How does a binder grip a surface that mixes greasy side chains with charged ones? That is the problem posed by this site on an immunoglobulin-like domain-containing protein from Atopococcus tabaci. Covering its nonpolar groups can favor binding, but any polar group stripped of water along the way needs a new partner.

The target sequence is: MSVPERENEPTVANDNKKKPVIEAGDIQLKAGMKYDLLVGVSATDWKGRDISRNIHILGKENLDMNKEGVYFIEYWVMDDEEVFAKKSIKVIIE

The starting binder, a nanobody (VHH), is: QVQLVESGGGSVQAGGSLRLSCAASGYTSNLVGMAWFRQAPGKGDERVAVIYIIFGYTNYADSVKGRFTISQDNAKNTVYLQMNSLKPEDTALYYCASLDYLEDDSRFYNWGQGTQVTVSS

Predicted structure:
């Protein structure tokens, strides 16, 4: 399937526009702990504006906080120019 | 890969309504969003509506705001464009596109074949 030509629609960031940046790290918890997955997580657009309130988390449905294991979740954010980024992190339950 | 099939086009009098459907099939697990575009004779493509499912975000071209509504049926992998108060200038080939996230952080649109909408005065 070919990509249609877009002569008059600059709607998506290309190599000339910077993506938002997500700051997040791997998490290590003991089984049964309650934890807010947004603690220590932030996002900044290319103009330096704080867009952390726009972060969405995918993969939570597979995370069992009561069971030892290694799990993965993704943080997603989109800026006001419809440019988005994601960051995958590891959640270790011991 | 995602395959898109549009339907619901046709001819209608000005002031009328049509509902377009875009059925997605194939590999849809990386689907970030869906959009409706139109191309009128002698004109470039115009994005008329977009839905970014992950972010709960919808947006519309100024020319259709208040008249067109994009929506999704999760059970059918189908996106709809409800078009009300149609005008002759809405005459165009309407096609849908999917926005997929690829592992290399690239974005691209997959395109359907399109469905013709003709609005007579």
């Amino acid at each position: 399937m070919s990509v249609p030509e877009r002569e008059n629609e600059p709607t998506v960031a290309n190599d000339n526009k910077k993506k938002p940046v997500i700051e997040a790290g791997d998490i290590q918890l003991k089984a049964g702990m309650k934890y807010d997955l947004l603690v220590g997580v932030s996002a900044t657009d290319w103009k330096g504006r704080d867009i952390s309130r726009n972060i969405h988390i995918l993969g939570k449905e597979n995370l069992d906080m009561n069971k030892e294991g290694v799990y993965f979740i993704e943080y997603w954010v989109m800026d006001d120019e419809e440019v988005f980024a994601k960051k995958s992190i590891k959640v270790i339950i011991e | 890969q995602v395959q898109l099939v549009e339907s619901g086009g046709g001819s209608v009098q000005a002031g009328g309504s049509l509902r377009l459907s875009c059925a997605a099939s194939g590999y849809t697990s990386n689907l970030v969003g869906m959009a409706w575009f139109r191309q009128a004779p002698g004109k470039g493509d115009e994005r008329v509506a977009v839905i970014y499912i992950i972010f709960g975000y919808t947006n519309y071209a100024d020319s259709v705001k208040g008249r067109f509504t994009i929506s999704q049926d999760n059970a059918k992998n189908t996106v709809y464009l409800q078009m009300n108060s149609l005008k002759p200038e809405d005459t165009a080939l309407y096609y849908c596109a999917s926005l997929d996230y690829l592992e290399d952080d690239s974005r691209f649109y997959n395109w359907g074949q399109g469905t013709q909408v003709t609005v007579s005065s």

All structures and binding effects here are inferred by computation, not observed. Numbering runs sequentially along each chain and follows no antibody scheme.

At the start, the binder's Val32 in CDR1, Tyr52, Ile54, Phe55 and Tyr57 in CDR2, and Tyr101 in CDR3 cover a patch of target strands that includes Trp76, Met78 and Phe84. Its framework Arg47 forms a salt bridge with the target's Glu82, and its Asp105 forms another with the target's Lys19. This design is the first running best.

Is Y52F+Y101F+Y109F harmful or helpful to the complex? Neither; it is predicted to be roughly neutral, and it is not kept. Each substitution removes a hydroxyl. The binder's Phe52 loses the hydrogen bond to the target's Glu82, still lies against that residue and Met78, and adds contact with Phe84. The binder's Tyr57 now bonds to Glu82, which may compensate. In CDR3, Phe101 keeps the tyrosine's contacts with the target's Trp76, Phe84 and Lys86, while position 109 gives up only a glancing touch on the target's Thr11.

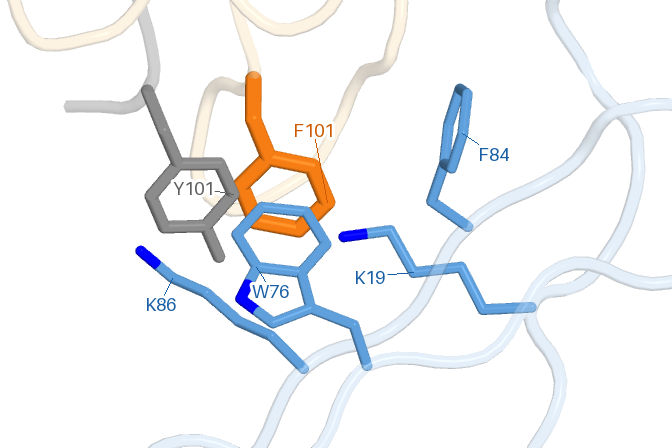
Y101F is shown with the old side chain gray, the new one orange, and the target's Lys19, Trp76, Phe84 and Lys86 blue. The close-ups each come from a single predicted structure, whose polar contacts are dashed; only those that persist from model to model count as bonds in the text.

True or false: the S106Q variant would outperform the running best. True; it is predicted to bind better and becomes the running best. Ser106 in CDR3 has no lasting contact, whereas glutamine reaches the target's Val83 and Phe84 and hydrogen-bonds to the Phe84 backbone. The pose shifts, and the binder's Arg107 leaves Phe84. The gain plausibly comes from a side chain long enough to bring an amide to the target's main chain.

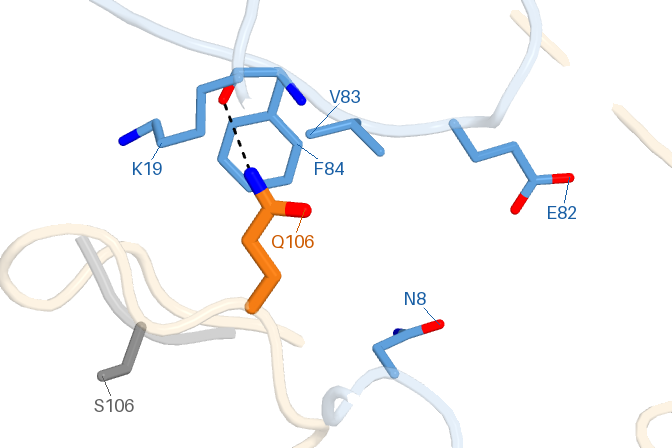
S106Q is shown with the target's Asn8, Lys19, Glu82, Val83 and Phe84.

Would dropping D105I from the panel mean missing a better binder? Yes; predicted binding improves, and the substitution is carried forward. In the running best, the binder's Asp105 has already lost its salt bridge, and isoleucine makes no stable contact either. The pose shifts again, and the binder's Asp104 gains a backbone hydrogen bond with the target's Lys19. The benefit may be indirect, since contacts at position 105 do not explain it.

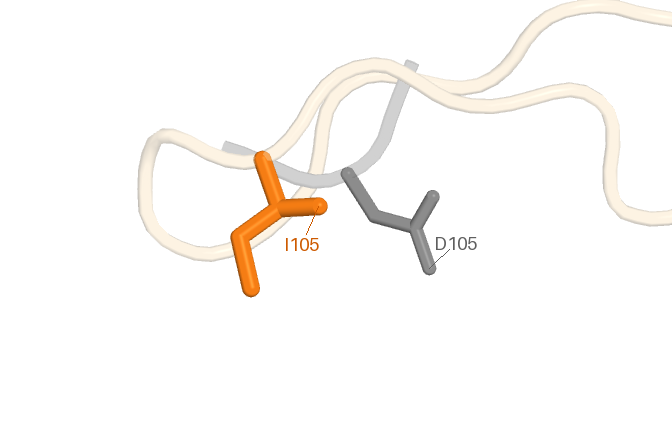
D105I is shown, with no target residue near enough to draw.

Does S29Y+Y52H+F108Y help or harm the complex? Neither; computed binding is about the same, so the running best stands. Position 29 in CDR1 stays off the target. The binder's His52 does what tyrosine does, resting on the target's Met78, Glu82 and Phe84 and hydrogen-bonding to Glu82, as suits another polar ring. In CDR3, position 108 trades packing on the target's Glu9 for a faint touch on Val12, and Gln106 loses contact with the target's Asn14.

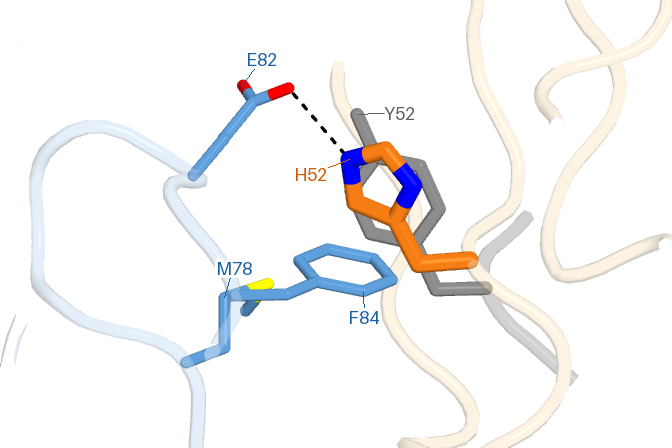
Y52H is shown with the target's Met78, Glu82 and Phe84.

True or false: V32F+D104S+Y109T would beat the running best. False; the two are predicted to tie, and the variant is set aside. The binder's Val32 touches the target's Trp76 and Phe84, while the larger phenylalanine touches only Trp76. In CDR3, Ser104 preserves the backbone hydrogen bond with the target's Lys19, suggesting that this bond needs no acidic side chain. Binder position 109 has no regular contact before or after.

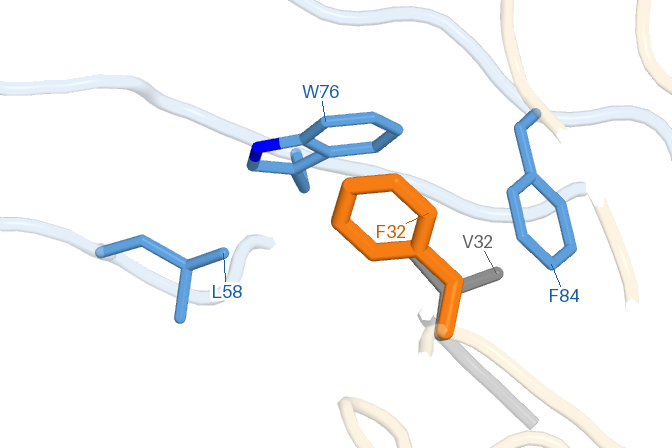
V32F is shown with the target's Leu58, Trp76 and Phe84.

Would leaving out Q106N mean missing a better binder? No; predicted binding declines sharply, so glutamine stays. The binder's Gln106 lies against the target's Asn14, Val83 and Phe84 and hydrogen-bonds to the backbone of Glu82 and Phe84. Asparagine merely grazes the target's Asp15, and the bond between binder Asp104 and target Lys19 also goes. The amide is the same but the chain is one methylene shorter, so reach appears to matter.

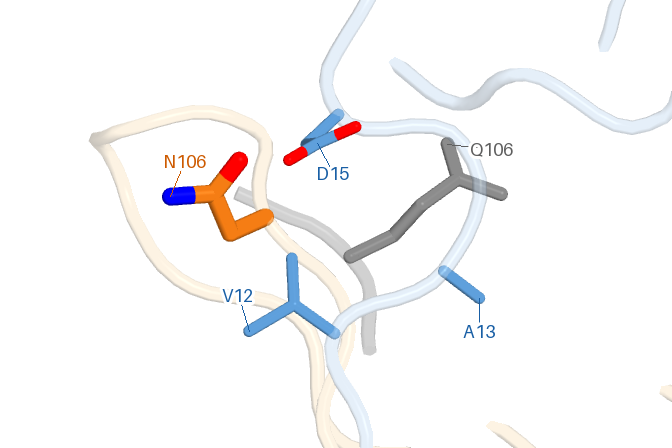
Q106N is shown with the target's Val12, Ala13 and Asp15, the old binder laid onto the new pose.

Is L31I harmful or helpful? Neither; the modelled effect is roughly neutral, and leucine remains. Neither isomer makes a persistent target contact from this CDR1 position, which probably explains why moving the side chain's branch matters so little.

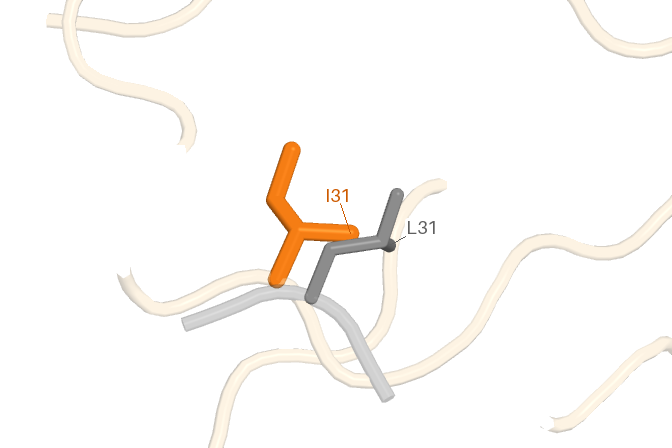
L31I is shown, with no target residue within drawing range.

True or false: the I54P variant would outperform the running best. False; it is predicted to bind far worse and is discarded. Ile54 in CDR2 sits against the target's Leu58 and Trp76, while proline only brushes Leu58. The binder's Tyr57 also loses its packing and hydrogen bond with the target's Glu82. Proline offers less nonpolar reach and restricts the backbone, so it may disturb the loop as well.

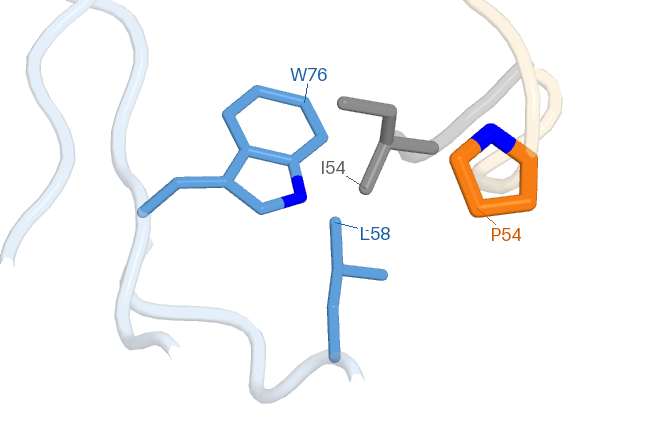
I54P is shown with the target's Leu58 and Trp76.

Suppose Y52G is dropped from the panel: is a better binder lost? No; computed binding falls steeply, and the running best is unchanged. Glycine keeps none of the binder tyrosine's contacts with the target's Met78, Glu82 and Phe84. Binder Tyr57 also loses its hydrogen bond to Glu82, and binder Gln106 leaves the target's Val83. The ring at 52 seems both to fill space and to support its neighbors.

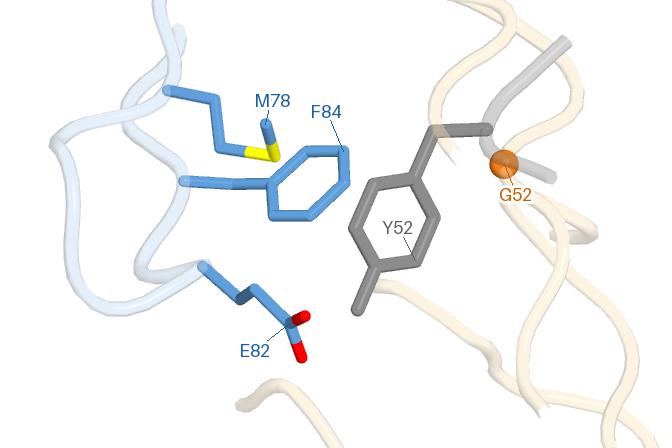
Y52G is shown with the target's Met78, Glu82 and Phe84.

Is Q106V helpful or harmful to the complex? It is predicted to be very harmful and is not adopted. Of the binder glutamine's contacts, valine retains only packing on the target's Phe84, and its side chain cannot form hydrogen bonds. Binder Tyr57 loses its bond to the target's Glu82, and binder Leu99 comes off Phe84. A short nonpolar group evidently cannot stand in for the amide.

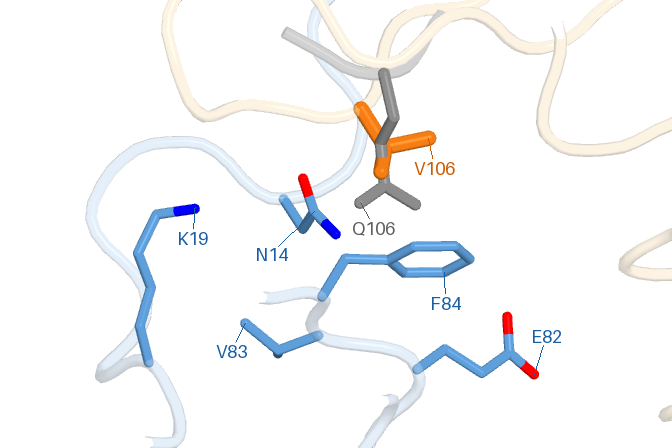
Q106V is shown with the target's Asn14, Lys19, Glu82, Val83 and Phe84.

True or false: F55L+Y57F+N59Y would outdo the running best. False; it is expected to underperform by a wide margin, and none of these CDR2 substitutions is kept. The binder's Phe55 spans the target's His56, Trp76, Val77, Met78 and Phe84, whereas leucine misses Trp76 and Val77. Binder positions 57 and 59 both lose hydrogen bonds to the target's Glu82: Phe57 touches only Met78, and Tyr59 rests on Met78 and Glu82. The binder's Ile54 gains contact with Phe84. Thinner packing at 55 and the lost bonds could each contribute, but the variant does not separate them.

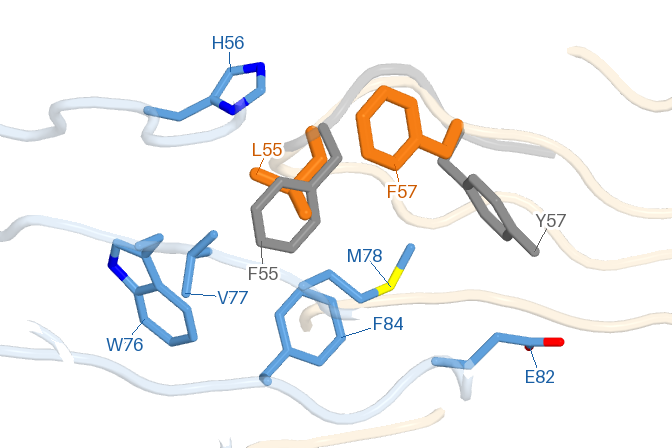
F55L and Y57F are shown with the target's His56, Trp76, Val77, Met78, Glu82 and Phe84.

Would skipping Y52L+D104S+Q106E mean overlooking a better binder? No; modelled binding is much weaker, and the running best holds. Packing and hydrogen bonds fade to marginal contacts: binder Leu52 with target Met78, binder Ser104 with target Lys19, and binder Glu106 with target Glu82, Val83 and Phe84. Charged glutamate cannot donate hydrogen bonds as glutamine does and may be repelled by Glu82, while leucine lacks a polar ring. No single substitution can be assigned the blame.

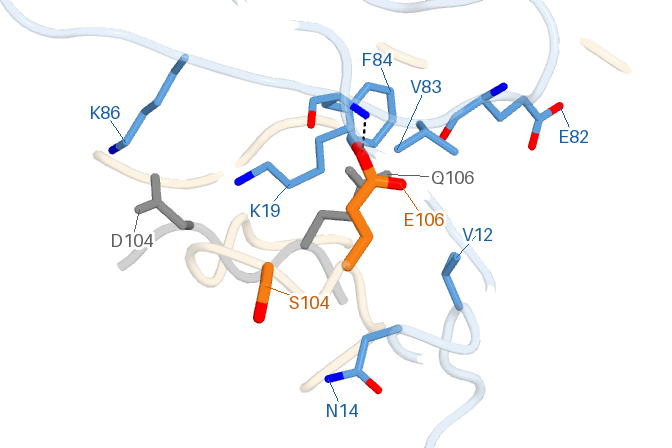
Q106E and D104S are shown with the target's Val12, Asn14, Lys19, Glu82, Val83, Phe84 and Lys86.

Does Q106L harm or help the complex? It is predicted to harm it greatly, so the binder keeps glutamine. Like valine, leucine touches only the target's Phe84 and forfeits the bonds to the backbone. Again binder Tyr57 loses its bond to target Glu82 and binder Leu99 leaves Phe84, although framework Asp45 gains contact with the target's Arg6. Extra nonpolar bulk seems no replacement for a well-placed amide.

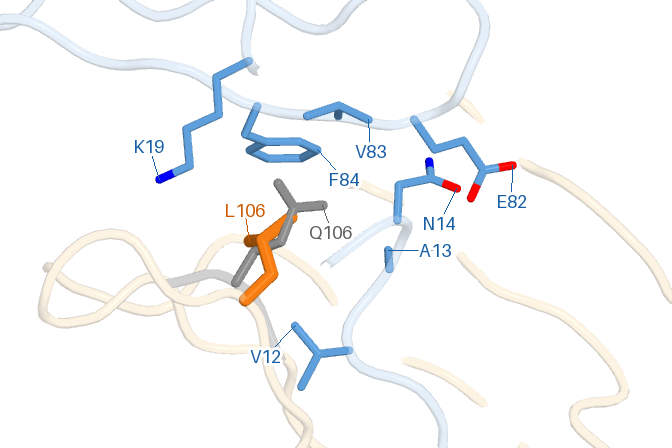
Q106L is shown with the target's Val12, Ala13, Asn14, Lys19, Glu82, Val83 and Phe84.

True or false: the Y101M variant would outperform the running best. False; the prediction is a tie, and tyrosine stays. Methionine at this CDR3 position covers the same target residues, Trp76, Phe84 and Lys86. The hydrogen bond to the target's Lys19 disappears, and a backbone bond with Lys86 appears. A flexible nonpolar chain apparently serves about as well as a ring here.

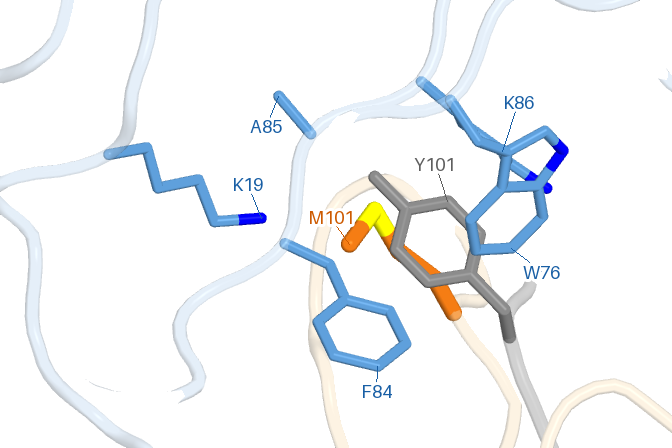
Y101M is shown with the target's Lys19, Trp76, Phe84, Ala85 and Lys86.

Would dropping N30S+Y52H+I53F mean missing a better binder? Yes; it is predicted to bind better and becomes the running best. Position 30 in CDR1 and position 53 in CDR2 have no sustained target contact before or after. The binder's His52 preserves the packing on the target's Met78, Glu82 and Phe84 and the hydrogen bond to Glu82. Binder Ile54 gains contact with target His56, while binder Gln106 leaves target Asn14. A subtle adjustment of CDR2 is possible, but the contacts do not single out a cause, and Y52H also occurs in an earlier tie.

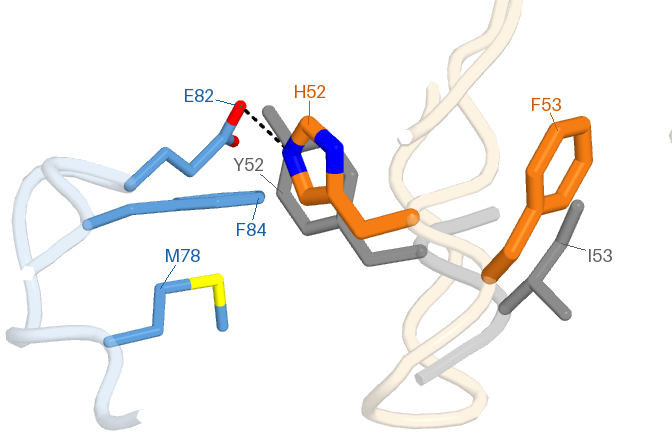
Y52H and I53F are shown with the target's Met78, Glu82 and Phe84.

Is F55Y+N59Y+R107M harmful or helpful? It is computed to be strongly harmful and is not kept. In the running best, binder Phe55 covers the patch around the target's Trp76 and Met78, binder Asn59 bonds to target Glu82, and binder Arg107 skims target Val12. The variant cannot be placed reliably on the target, so its contacts are unknown. Burying a hydroxyl at 55 or losing the bond at 59 might be costly, but both ideas are conjecture.

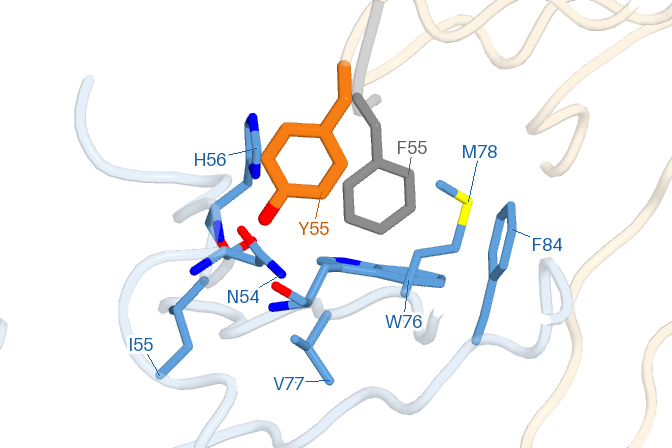
F55Y is shown with the target's Asn54, Ile55, His56, Trp76, Val77, Met78 and Phe84, the variant laid onto the earlier design's pose.

The overall best design carries N30S+Y52H+I53F+D105I+S106Q. It is predicted to bind far better than the start, and its interface is modelled with confidence.

Its sequence is: QVQLVESGGGSVQAGGSLRLSCAASGYTSSLVGMAWFRQAPGKGDERVAVIHFIFGYTNYADSVKGRFTISQDNAKNTVYLQMNSLKPEDTALYYCASLDYLEDIQRFYNWGQGTQVTVSS

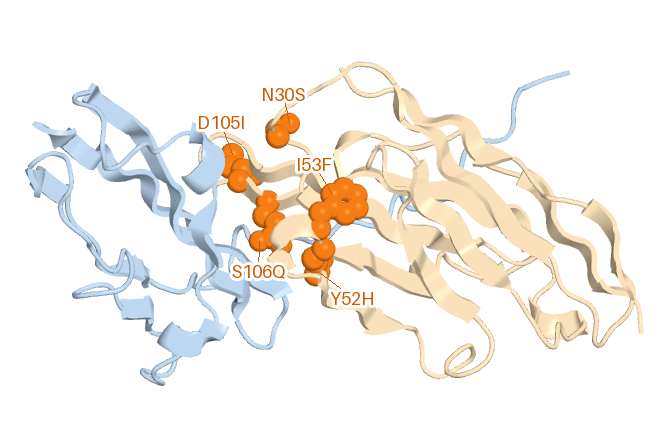
The whole final complex is shown with the target pale blue, the binder pale orange, and the side chains that differ from the start as orange spheres.

Against this target, the predictions favor nonpolar cover over Trp76, Met78 and Phe84, bordered by polar partners. On the binder, that means Ile54 and Phe55, supported by Val32 and Leu99, and a sizeable side chain at 101, where tyrosine, phenylalanine and methionine all appear acceptable. Position 52 suits a ring, whether histidine, tyrosine or phenylalanine. The binder's Arg47, His52, Tyr57 and Asn59 supply partners for the target's Glu82, and glutamine at 106 has the length and the amide to bond with the target's backbone. Isoleucine is favored over aspartate at 105, although it makes no steady contact.

The predictions argue against shortening the binder's Gln106 or making it nonpolar, against glycine at 52, and against proline at 54. More tentatively, because the evidence comes from combined substitutions, they discourage an acid at 106, leucine at 52, and replacing Phe55 together with the CDR2 residues that hydrogen-bond to the target's Glu82.